The target is glycine cleavage system H protein: MTSVRYTKDHEYVRVEGDVAVVGISDYAQQQLGDVVFVELPEIGKVVTKGGEAAVVESVKAASEVYAPLSGEVVEVNSELEGAPGLVNEAPEGKGWFMKLKLSNPAELDELLNEHAYKDFLDTLA

The starting binder is a nanobody, numbered sequentially along its chain: QVQLVESGGGSVQAGGSLRLSCAASGVTSSIYLQGWFRQAPGKQREFVAAIKISNGLTYYADSVKGRFTITRDNAKNTMYLQMDSLKPEDTAVYYCNASGRDSYGRIQRYWGQGTQVTVSS

The predicted pose of the binder on its target:
Amino acid sequence: MTSVRYTKDHEYVRVEGDVAVVGISDYAQQQLGDVVFVELPEIGKVVTKGGEAAVVESVKAASEVYAPLSGEVVEVNSELEGAPGLVNEAPEGKGWFMKLKLSNPAELDELLNEHAYKDFLDTLA
Amino acid sequence: QVQLVESGGGSVQAGGSLRLSCAASGVTSSIYLQGWFRQAPGKQREFVAAIKISNGLTYYADSVKGRFTITRDNAKNTMYLQMDSLKPEDTAVYYCNASGRDSYGRIQRYWGQGTQVTVSS
Repeated sequence: MTSVRYTKDHEYVRVEGDVAVVGISDYAQQQLGDVVFVELPEIGKVVTKGGEAAVVESVKAASEVYAPLSGEVVEVNSELEGAPGLVNEAPEGKGWFMKLKLSNPAELDELLNEHAYKDFLDTLA
Repeated sequence: QVQLVESGGGSVQAGGSLRLSCAASGVTSSIYLQGWFRQAPGKQREFVAAIKISNGLTYYADSVKGRFTITRDNAKNTMYLQMDSLKPEDTAVYYCNASGRDSYGRIQRYWGQGTQVTVSS
């Protein structure tokens, strides 16, 4: 499946082959405004679903990016260190943060599909 | 808690230079990022420059690249902004900023009081 899943903390997951691509949603980047700094995890870091994985900072705010799924960081988007504005320009594309090799794929079932995420966003008014 | 105190603002002719300082005190070991923002009258606060504490990696807004330099003296817990080739559009209140973690690990942002920089044409 190529569908995107979301957390209530506005992280997204897209499974591509044997890894999960992780970033922040379009809603999240809109709420943050202009992103000025991203702290990415070290490659090889083992994360647990809901644990701290990265930091995103904008003019308006600084936020944790929590691991949406448990796994090992196998790649990070190093372009964000020099061009953090990619998070605003293409949050669910070129603005990706990290790729995880999943240790517990069943955790995907706990995430919001696109429809459920849109419904969740409507509750935030 | 972290307290930030800016100094070094003032008035200068276009093409001139100023150096801003930001002294940090309190629980400074929790800080991972320091930087400068600015706000001109009637405009939103905008990012100027930042420095990552752990490795010294620096970030600049496009409008200041090549003219401004951010540095940090770790021993003094003091950050500097060297502003060269100043333009009238650099006129603003400049704010020192820091991001750190509290005792619960939550991200906290700290701001100084601001220092006025005025660039005359």

All structures and outcomes here are computed, so each verdict reflects a predicted interface rather than a measurement.

Q: What does Arg109Asn, in the binder's CDR3, do to the starting design?

A: The mutant ranks far lower. Arg109 forms a salt bridge with target Glu57, hydrogen-bonds to the backbone of target Ser58 and Val59, and rests against target Ala61 and Ala62. With asparagine, no reliable binding pose emerges, probably because a short, neutral side chain lacks arginine's reach and charge.

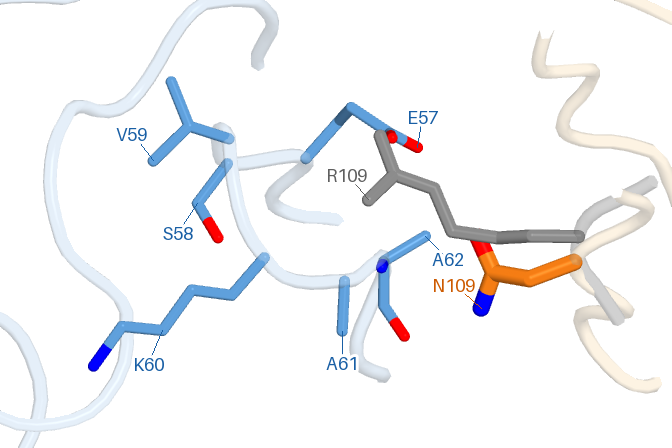
Arg109Asn near target Glu57 to Ala62, with the old side chain gray, the new one orange and target residues blue. Each close-up shows one of several predicted models, with close polar atoms joined by dashes; only those that persist from model to model count as bonds in the text.

Q: How does Leu33Asp + Lys52Tyr + Arg109Ile fare?

A: The modelled interface deteriorates sharply, and the binder's placement becomes uncertain. Originally, Leu33 in CDR1 and Lys52 in CDR2 touch target Phe37, with Leu33 also against target Glu57. Adding a negative charge near that glutamate while removing its arginine partner is plausibly harmful, but the edits cannot be separated.

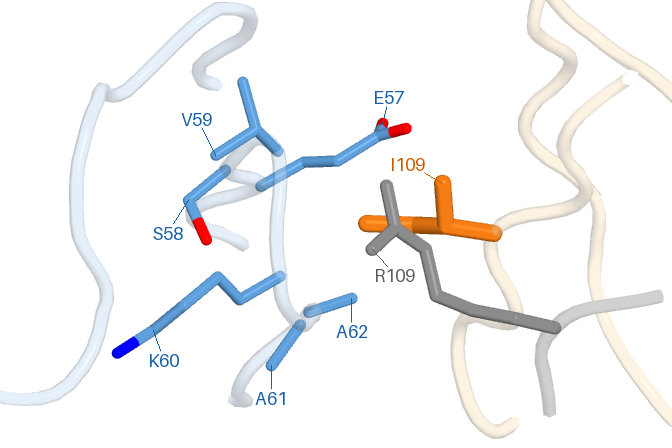
Arg109Ile beside target Glu57, Ser58, Val59 and Ala62.

Q: What about Leu33Lys alone?

A: This mutant ranks higher and becomes the running best. Lysine keeps leucine's contact with target Phe37 and turns simple contact with target Glu57 into a salt bridge. It seems to suit a site where an aromatic ring neighbours an acid, offering carbon chain to one and positive charge to the other.

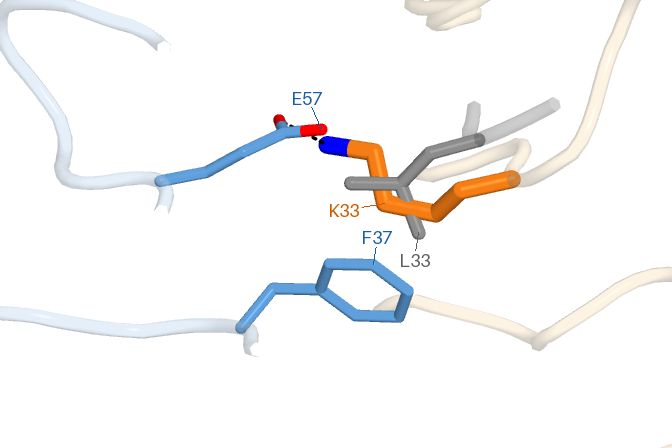
Leu33Lys with target Phe37 and Glu57.

Q: What follows from Lys33Leu + Arg106Lys?

A: The ranking falls a long way. Leucine still touches target Phe37 and Glu57 but forms no salt bridge, and binder Tyr59 loses contact with target Glu81. Neither residue at CDR3 position 106 engages the target steadily, so the reversal at 33 is the likelier cause.

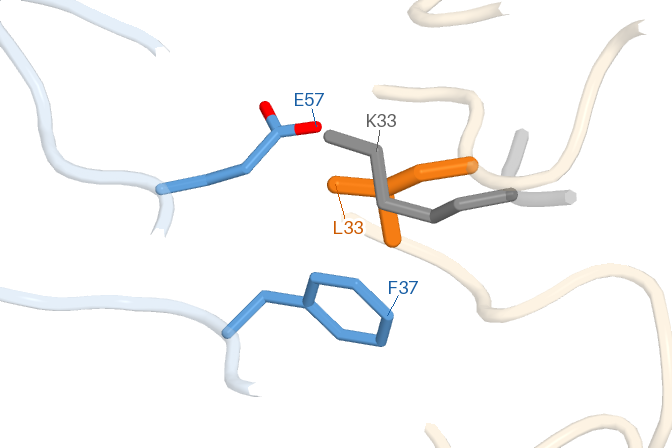
Lys33Leu with target Phe37 and Glu57.

Q: How does CDR2 respond to Lys52Met + Leu57Tyr?

A: The mutant ranks far below the running best. In that design, Lys52 lies against target Phe37 and forms salt bridges with target Glu39 and Glu81, while Leu57 touches the same Glu81. The mutant has no dependable pose. Uncharged methionine cannot replace those bridges, though the bulkier tyrosine may also interfere.

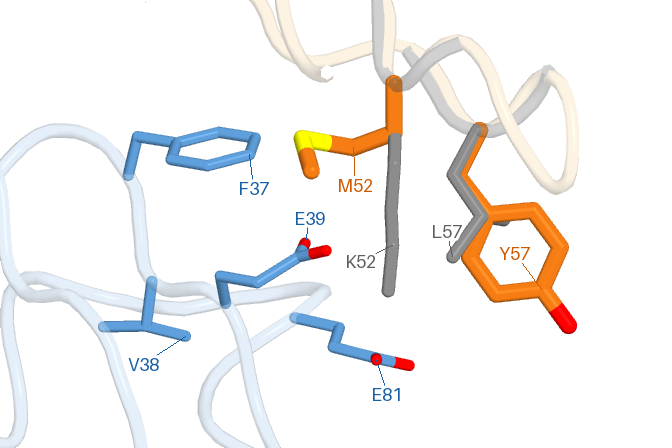
Lys52Met + Leu57Tyr, overlaid on the earlier pose, near target Phe37, Glu39 and Glu81.

Q: What is the effect of Tyr32Thr + Tyr59Gly + Gly105Ala?

A: The modelled interface deteriorates greatly, with no trustworthy pose. Tyr32 in CDR1 had touched target Phe37 and hydrogen-bonded to target Glu57, and Tyr59 in CDR2 had covered target Phe37, Glu81 and Pro84. Gly105 in CDR3 only grazed target Glu52 and Glu64. Removing the rings together may strip away too much contact surface.

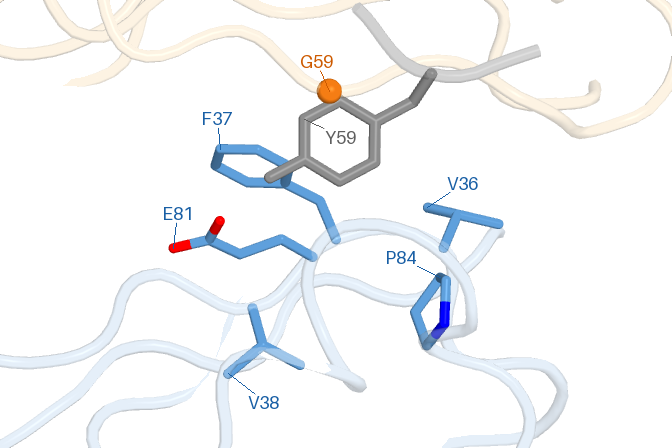
Tyr59Gly near target Val36, Phe37, Glu81 and Pro84.

Q: Where does Tyr32Arg rank?

A: It ranks lower. Arginine gives up tyrosine's contacts with target Phe37 and Glu57 and instead forms a salt bridge with target Glu39, which binder Lys52 stops bridging. The added charge apparently just takes over an existing partner, at the cost of the ring and its hydrogen bond.

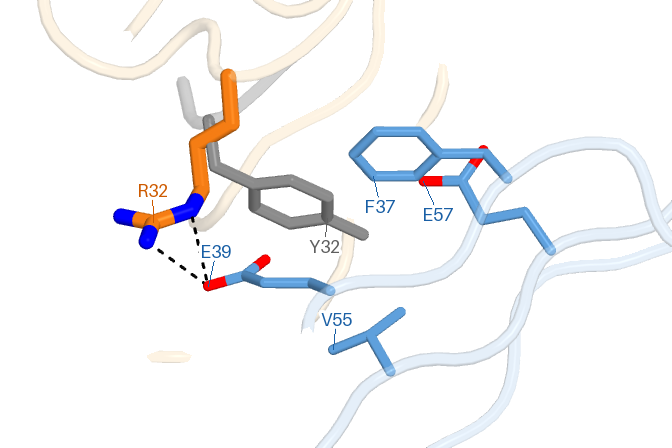
Tyr32Arg among target Phe37, Glu39, Val55 and Glu57.

Q: What happens with Lys33Gln + Ile107Met?

A: The mutant drops far down the ranking and cannot be placed with confidence. Glutamine lacks the charge that Lys33 offers target Glu57. Ile107 in CDR3 had nestled against target Val55, Ala62, Ser63 and Glu64, where the longer methionine may fit poorly. Either edit could be responsible.

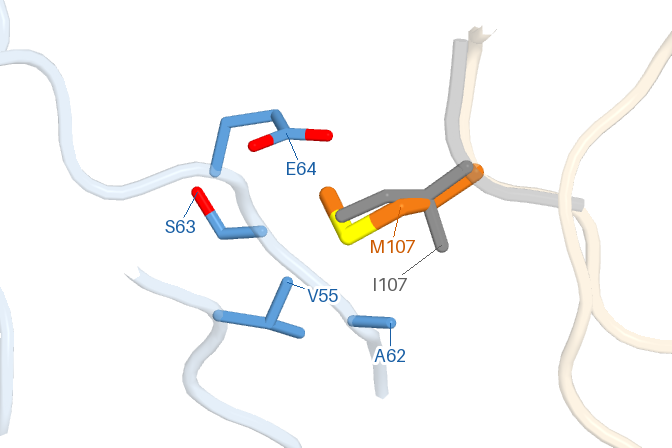
Ile107Met beside target Val55, Ala62, Ser63 and Glu64.

Q: How does Lys52Arg + Ile107Val compare?

A: It ranks about level, and the running best stands. Arg52 keeps the contact with target Phe37 and the bridge to target Glu39, and adds a hydrogen bond to the target's Val38 backbone, but touches Glu81 without bridging it. Val107 loses target Ala62 and Ser63 while gaining a backbone hydrogen bond to Glu64. Binder Tyr59 trades target Phe37 and Glu81 for Val36. Gains and losses seem to cancel.

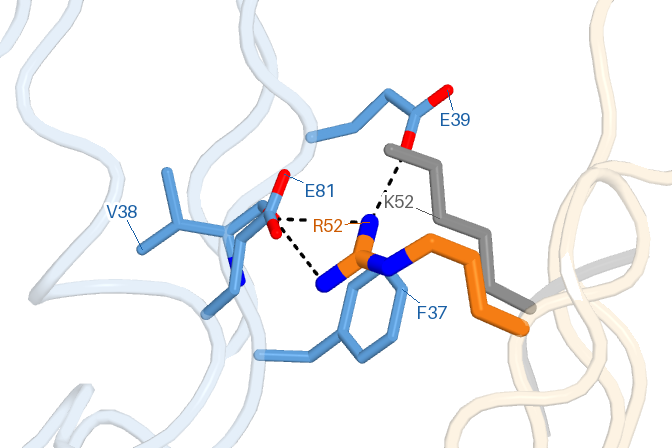
Lys52Arg with target Phe37, Val38, Glu39 and Glu81.

Q: And Lys52Arg + Tyr59Val?

A: The modelled interface improves, and both edits are carried forward. Arg52 bridges target Glu39 and hydrogen-bonds to the backbone of target Val38 and Glu81, as its broad guanidinium group allows. Binder Val59 gives up tyrosine's contacts with target Phe37 and Glu81, sitting against target Gly82 and Pro84. The smaller residue may leave arginine room, although neither edit is tested alone.

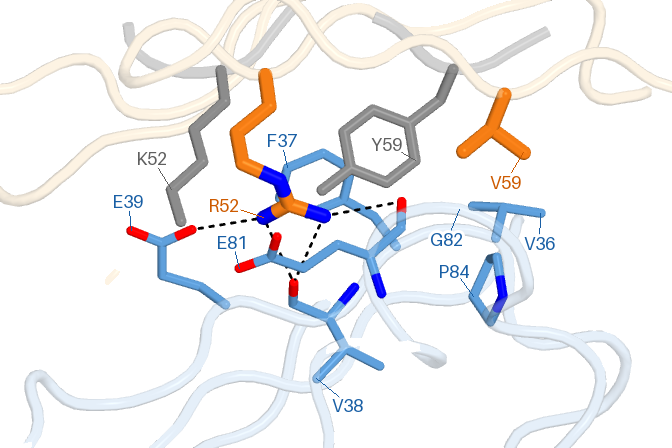
Lys52Arg + Tyr59Val near target Phe37, Val38, Glu39, Glu81, Gly82 and Pro84.

Q: What does Gln34Met + Leu57Ile + Ile107Ala do?

A: The mutant ranks higher and takes over as the running best. Ile57 rests against target Glu81, which leucine had come only to brush. Ala107 keeps contact with target Val55, sheds Ala62 and Ser63, and makes a backbone hydrogen bond to Glu64, perhaps because a small side chain lets the backbone approach. Position 34 in CDR1 has no lasting target contact before or after. No single edit can take the credit.

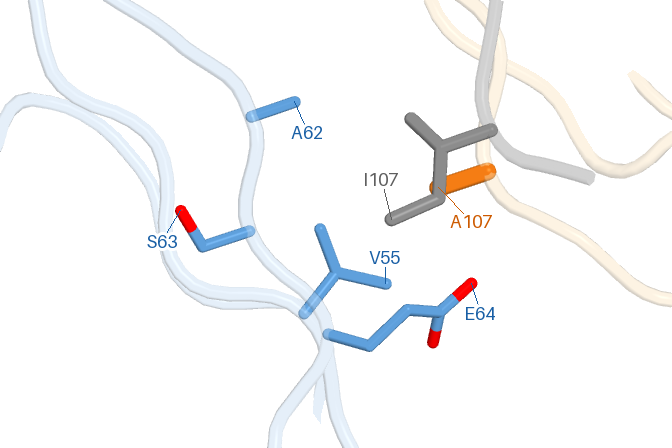
Ile107Ala beside target Val55, Ala62, Ser63 and Glu64.

Q: What results from Tyr32Ser + Arg101Tyr?

A: A steep fall in rank results, with no reliable pose. Serine is probably too short to replace Tyr32, which lies against target Phe37 and Glu39 and hydrogen-bonds to Glu57. Tyrosine at CDR3 position 101 cannot reproduce arginine's salt bridge with target Glu64. Both losses may contribute.

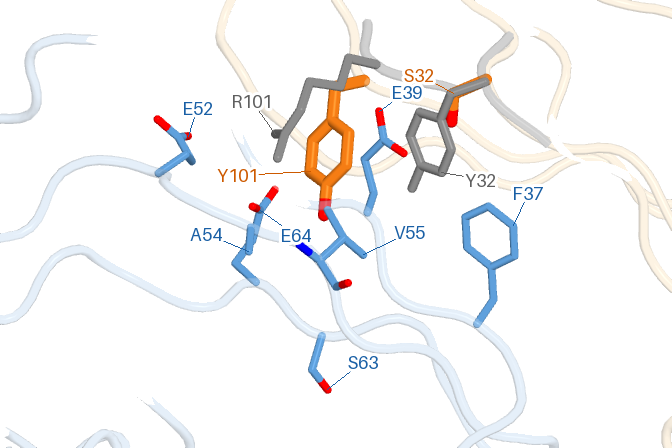
Arg101Tyr + Tyr32Ser, overlaid on the earlier pose, near target Phe37, Glu39, Val55 and Glu64.

Q: How does Lys33Leu + Val59Tyr turn out?

A: The modelled interface deteriorates markedly. Leu33 again forfeits the salt bridge to target Glu57, and Tyr59 touches target Val36 and Pro84 rather than Gly82 and Pro84. Binder Arg52 also loses its bonds to target Val38 and Glu39, suggesting that these edits disturb their neighbours too.

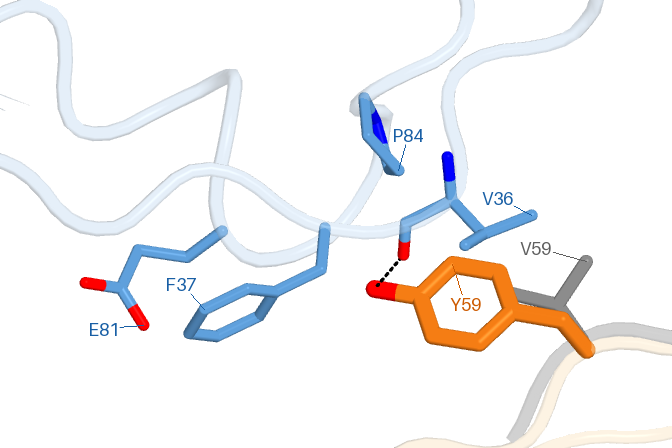
Val59Tyr near target Val36, Phe37, Glu81 and Pro84, with the old binder overlaid on the new pose.

Q: What about Tyr104Gly + Arg109Pro, both in CDR3?

A: This mutant ranks lower. Position 104 has no steady target contact with either residue, while proline loses everything Arg109 provided at target Glu57, Ser58, Ala61 and Ala62. That loss is the likely cause. The contacts do not explain why the fall is milder than with asparagine.

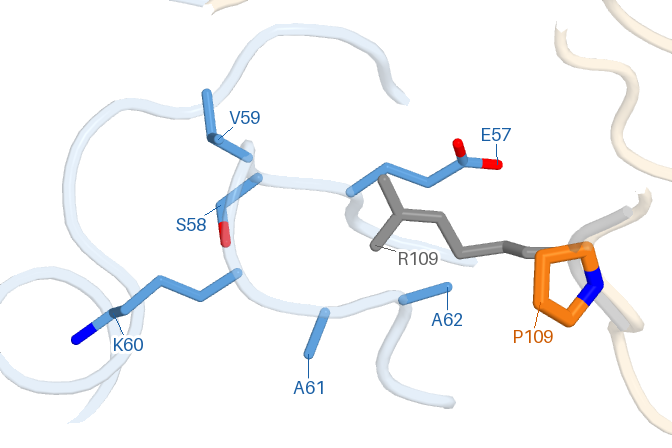
Arg109Pro beside target Glu57, Ser58, Ala61 and Ala62.

Q: How does Tyr32Arg + Arg101Ser + Arg109Phe rank?

A: It lands far below the running best, and its pose is uncertain. The edits remove Tyr32's hydrogen bond to target Glu57, Arg101's bridge to target Glu64 and Arg109's bridge to Glu57. A new arginine in CDR1 apparently cannot compensate for these combined losses.

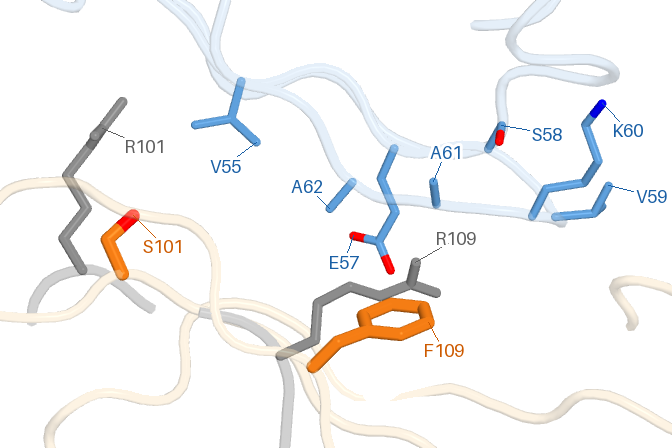
Arg109Phe + Arg101Ser near target Val55 and Glu57 to Ala62.

Q: What does Arg101Leu do by itself?

A: The modelled interface deteriorates. The salt bridge with target Glu64 disappears, and leucine finds no lasting contact in its place. Binder Arg52 and Arg109 gain hydrogen bonds to the target's backbone, but these do not make up the difference, suggesting that the charge at 101 matters in its own right.

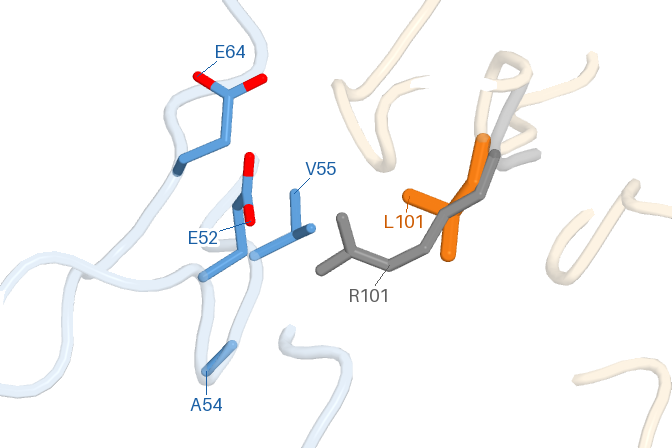
Arg101Leu near target Glu52, Ala54, Val55 and Glu64.

Q: What comes of Ala50Tyr + Arg109Ile?

A: The mutant ranks much lower. In CDR2, Tyr50 lies against target Phe37, which alanine hardly reached, and hydrogen-bonds to the target's Glu81 backbone. Ile109 still touches target Ala61 and Ala62 but loses the Glu57 salt bridge and the backbone hydrogen bonds. Nonpolar contact seems insufficient at 109, and Tyr50's own effect remains unknown.

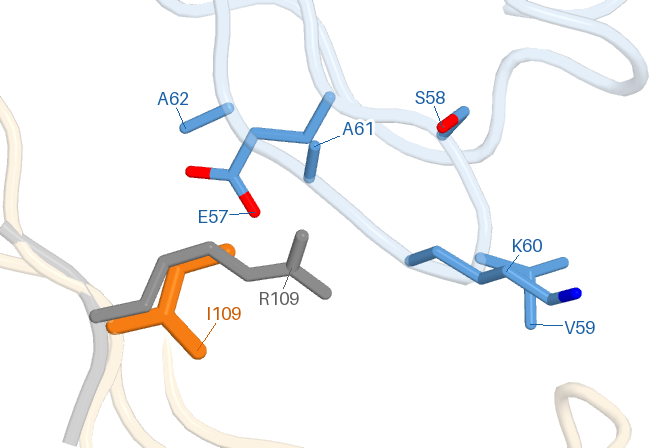
Arg109Ile beside target Glu57, Ser58, Ala61 and Ala62.

Q: What is the outcome of Lys33Leu + Arg52Lys + Val59Tyr?

A: The ranking drops heavily, and no convincing pose is found. These edits restore the starting residues, removing Lys33's bridge to target Glu57 and replacing the Arg52 and Val59 that meet target Val38, Glu39 and Gly82. The retained Met34, Ile57 and Ala107 appear unable to sustain the modelled interface without them.

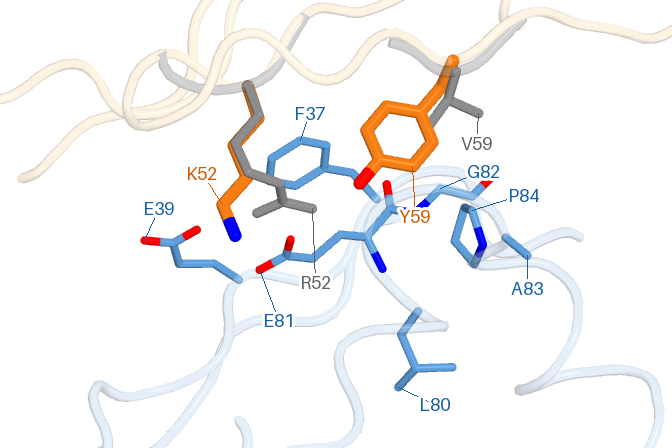
Arg52Lys + Val59Tyr, overlaid on the earlier pose, near target Phe37, Glu39, Glu81, Gly82 and Pro84.

The best design overall carries Leu33Lys + Gln34Met + Lys52Arg + Leu57Ile + Tyr59Val + Ile107Ala. It ranks far higher than the start, and its interface is predicted with confidence.

Its sequence is: QVQLVESGGGSVQAGGSLRLSCAASGVTSSIYKMGWFRQAPGKQREFVAAIRISNGITVYADSVKGRFTITRDNAKNTMYLQMDSLKPEDTAVYYCNASGRDSYGRAQRYWGQGTQVTVSS

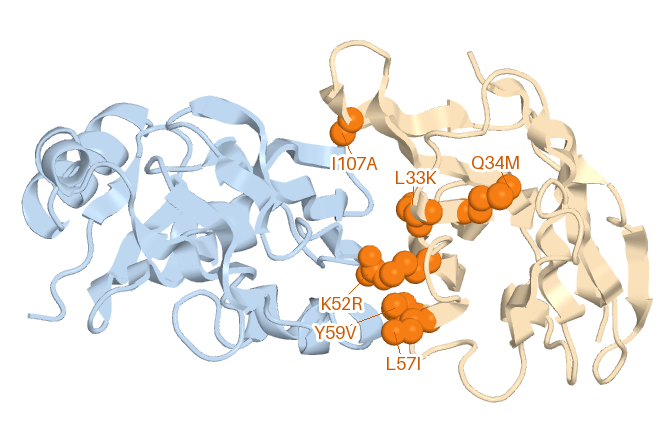
The final complex, with the target pale blue, the binder pale orange and side chains that differ from the start as orange spheres.

The predictions favor long, positively charged side chains matched to the target's glutamates: binder Lys33 and Arg109 at Glu57, Arg52 at Glu39, and Arg101 at Glu64. Single edits support the choices at 33, 101 and 109. Arginines at 52 and 109 also hydrogen-bond to the target's backbone.

Around these charges, the predictions favor tyrosine at binder position 32, which joins Lys33 and Arg52 against target Phe37 and hydrogen-bonds to Glu57. Compact nonpolar residues fit alongside, though they are supported only in combination: binder Ile57 at target Glu81, binder Val59 at target Gly82 and Pro84, and binder Ala107 at target Val55. The binder's framework Phe37 and Phe47 touch target Val59 and Val36, respectively, but are never varied.

The changes to avoid, by these predictions, are removing the charge at 33, 52, 101 or 109 and replacing the ring at 32, even with a positive residue that competes for an already paired glutamate.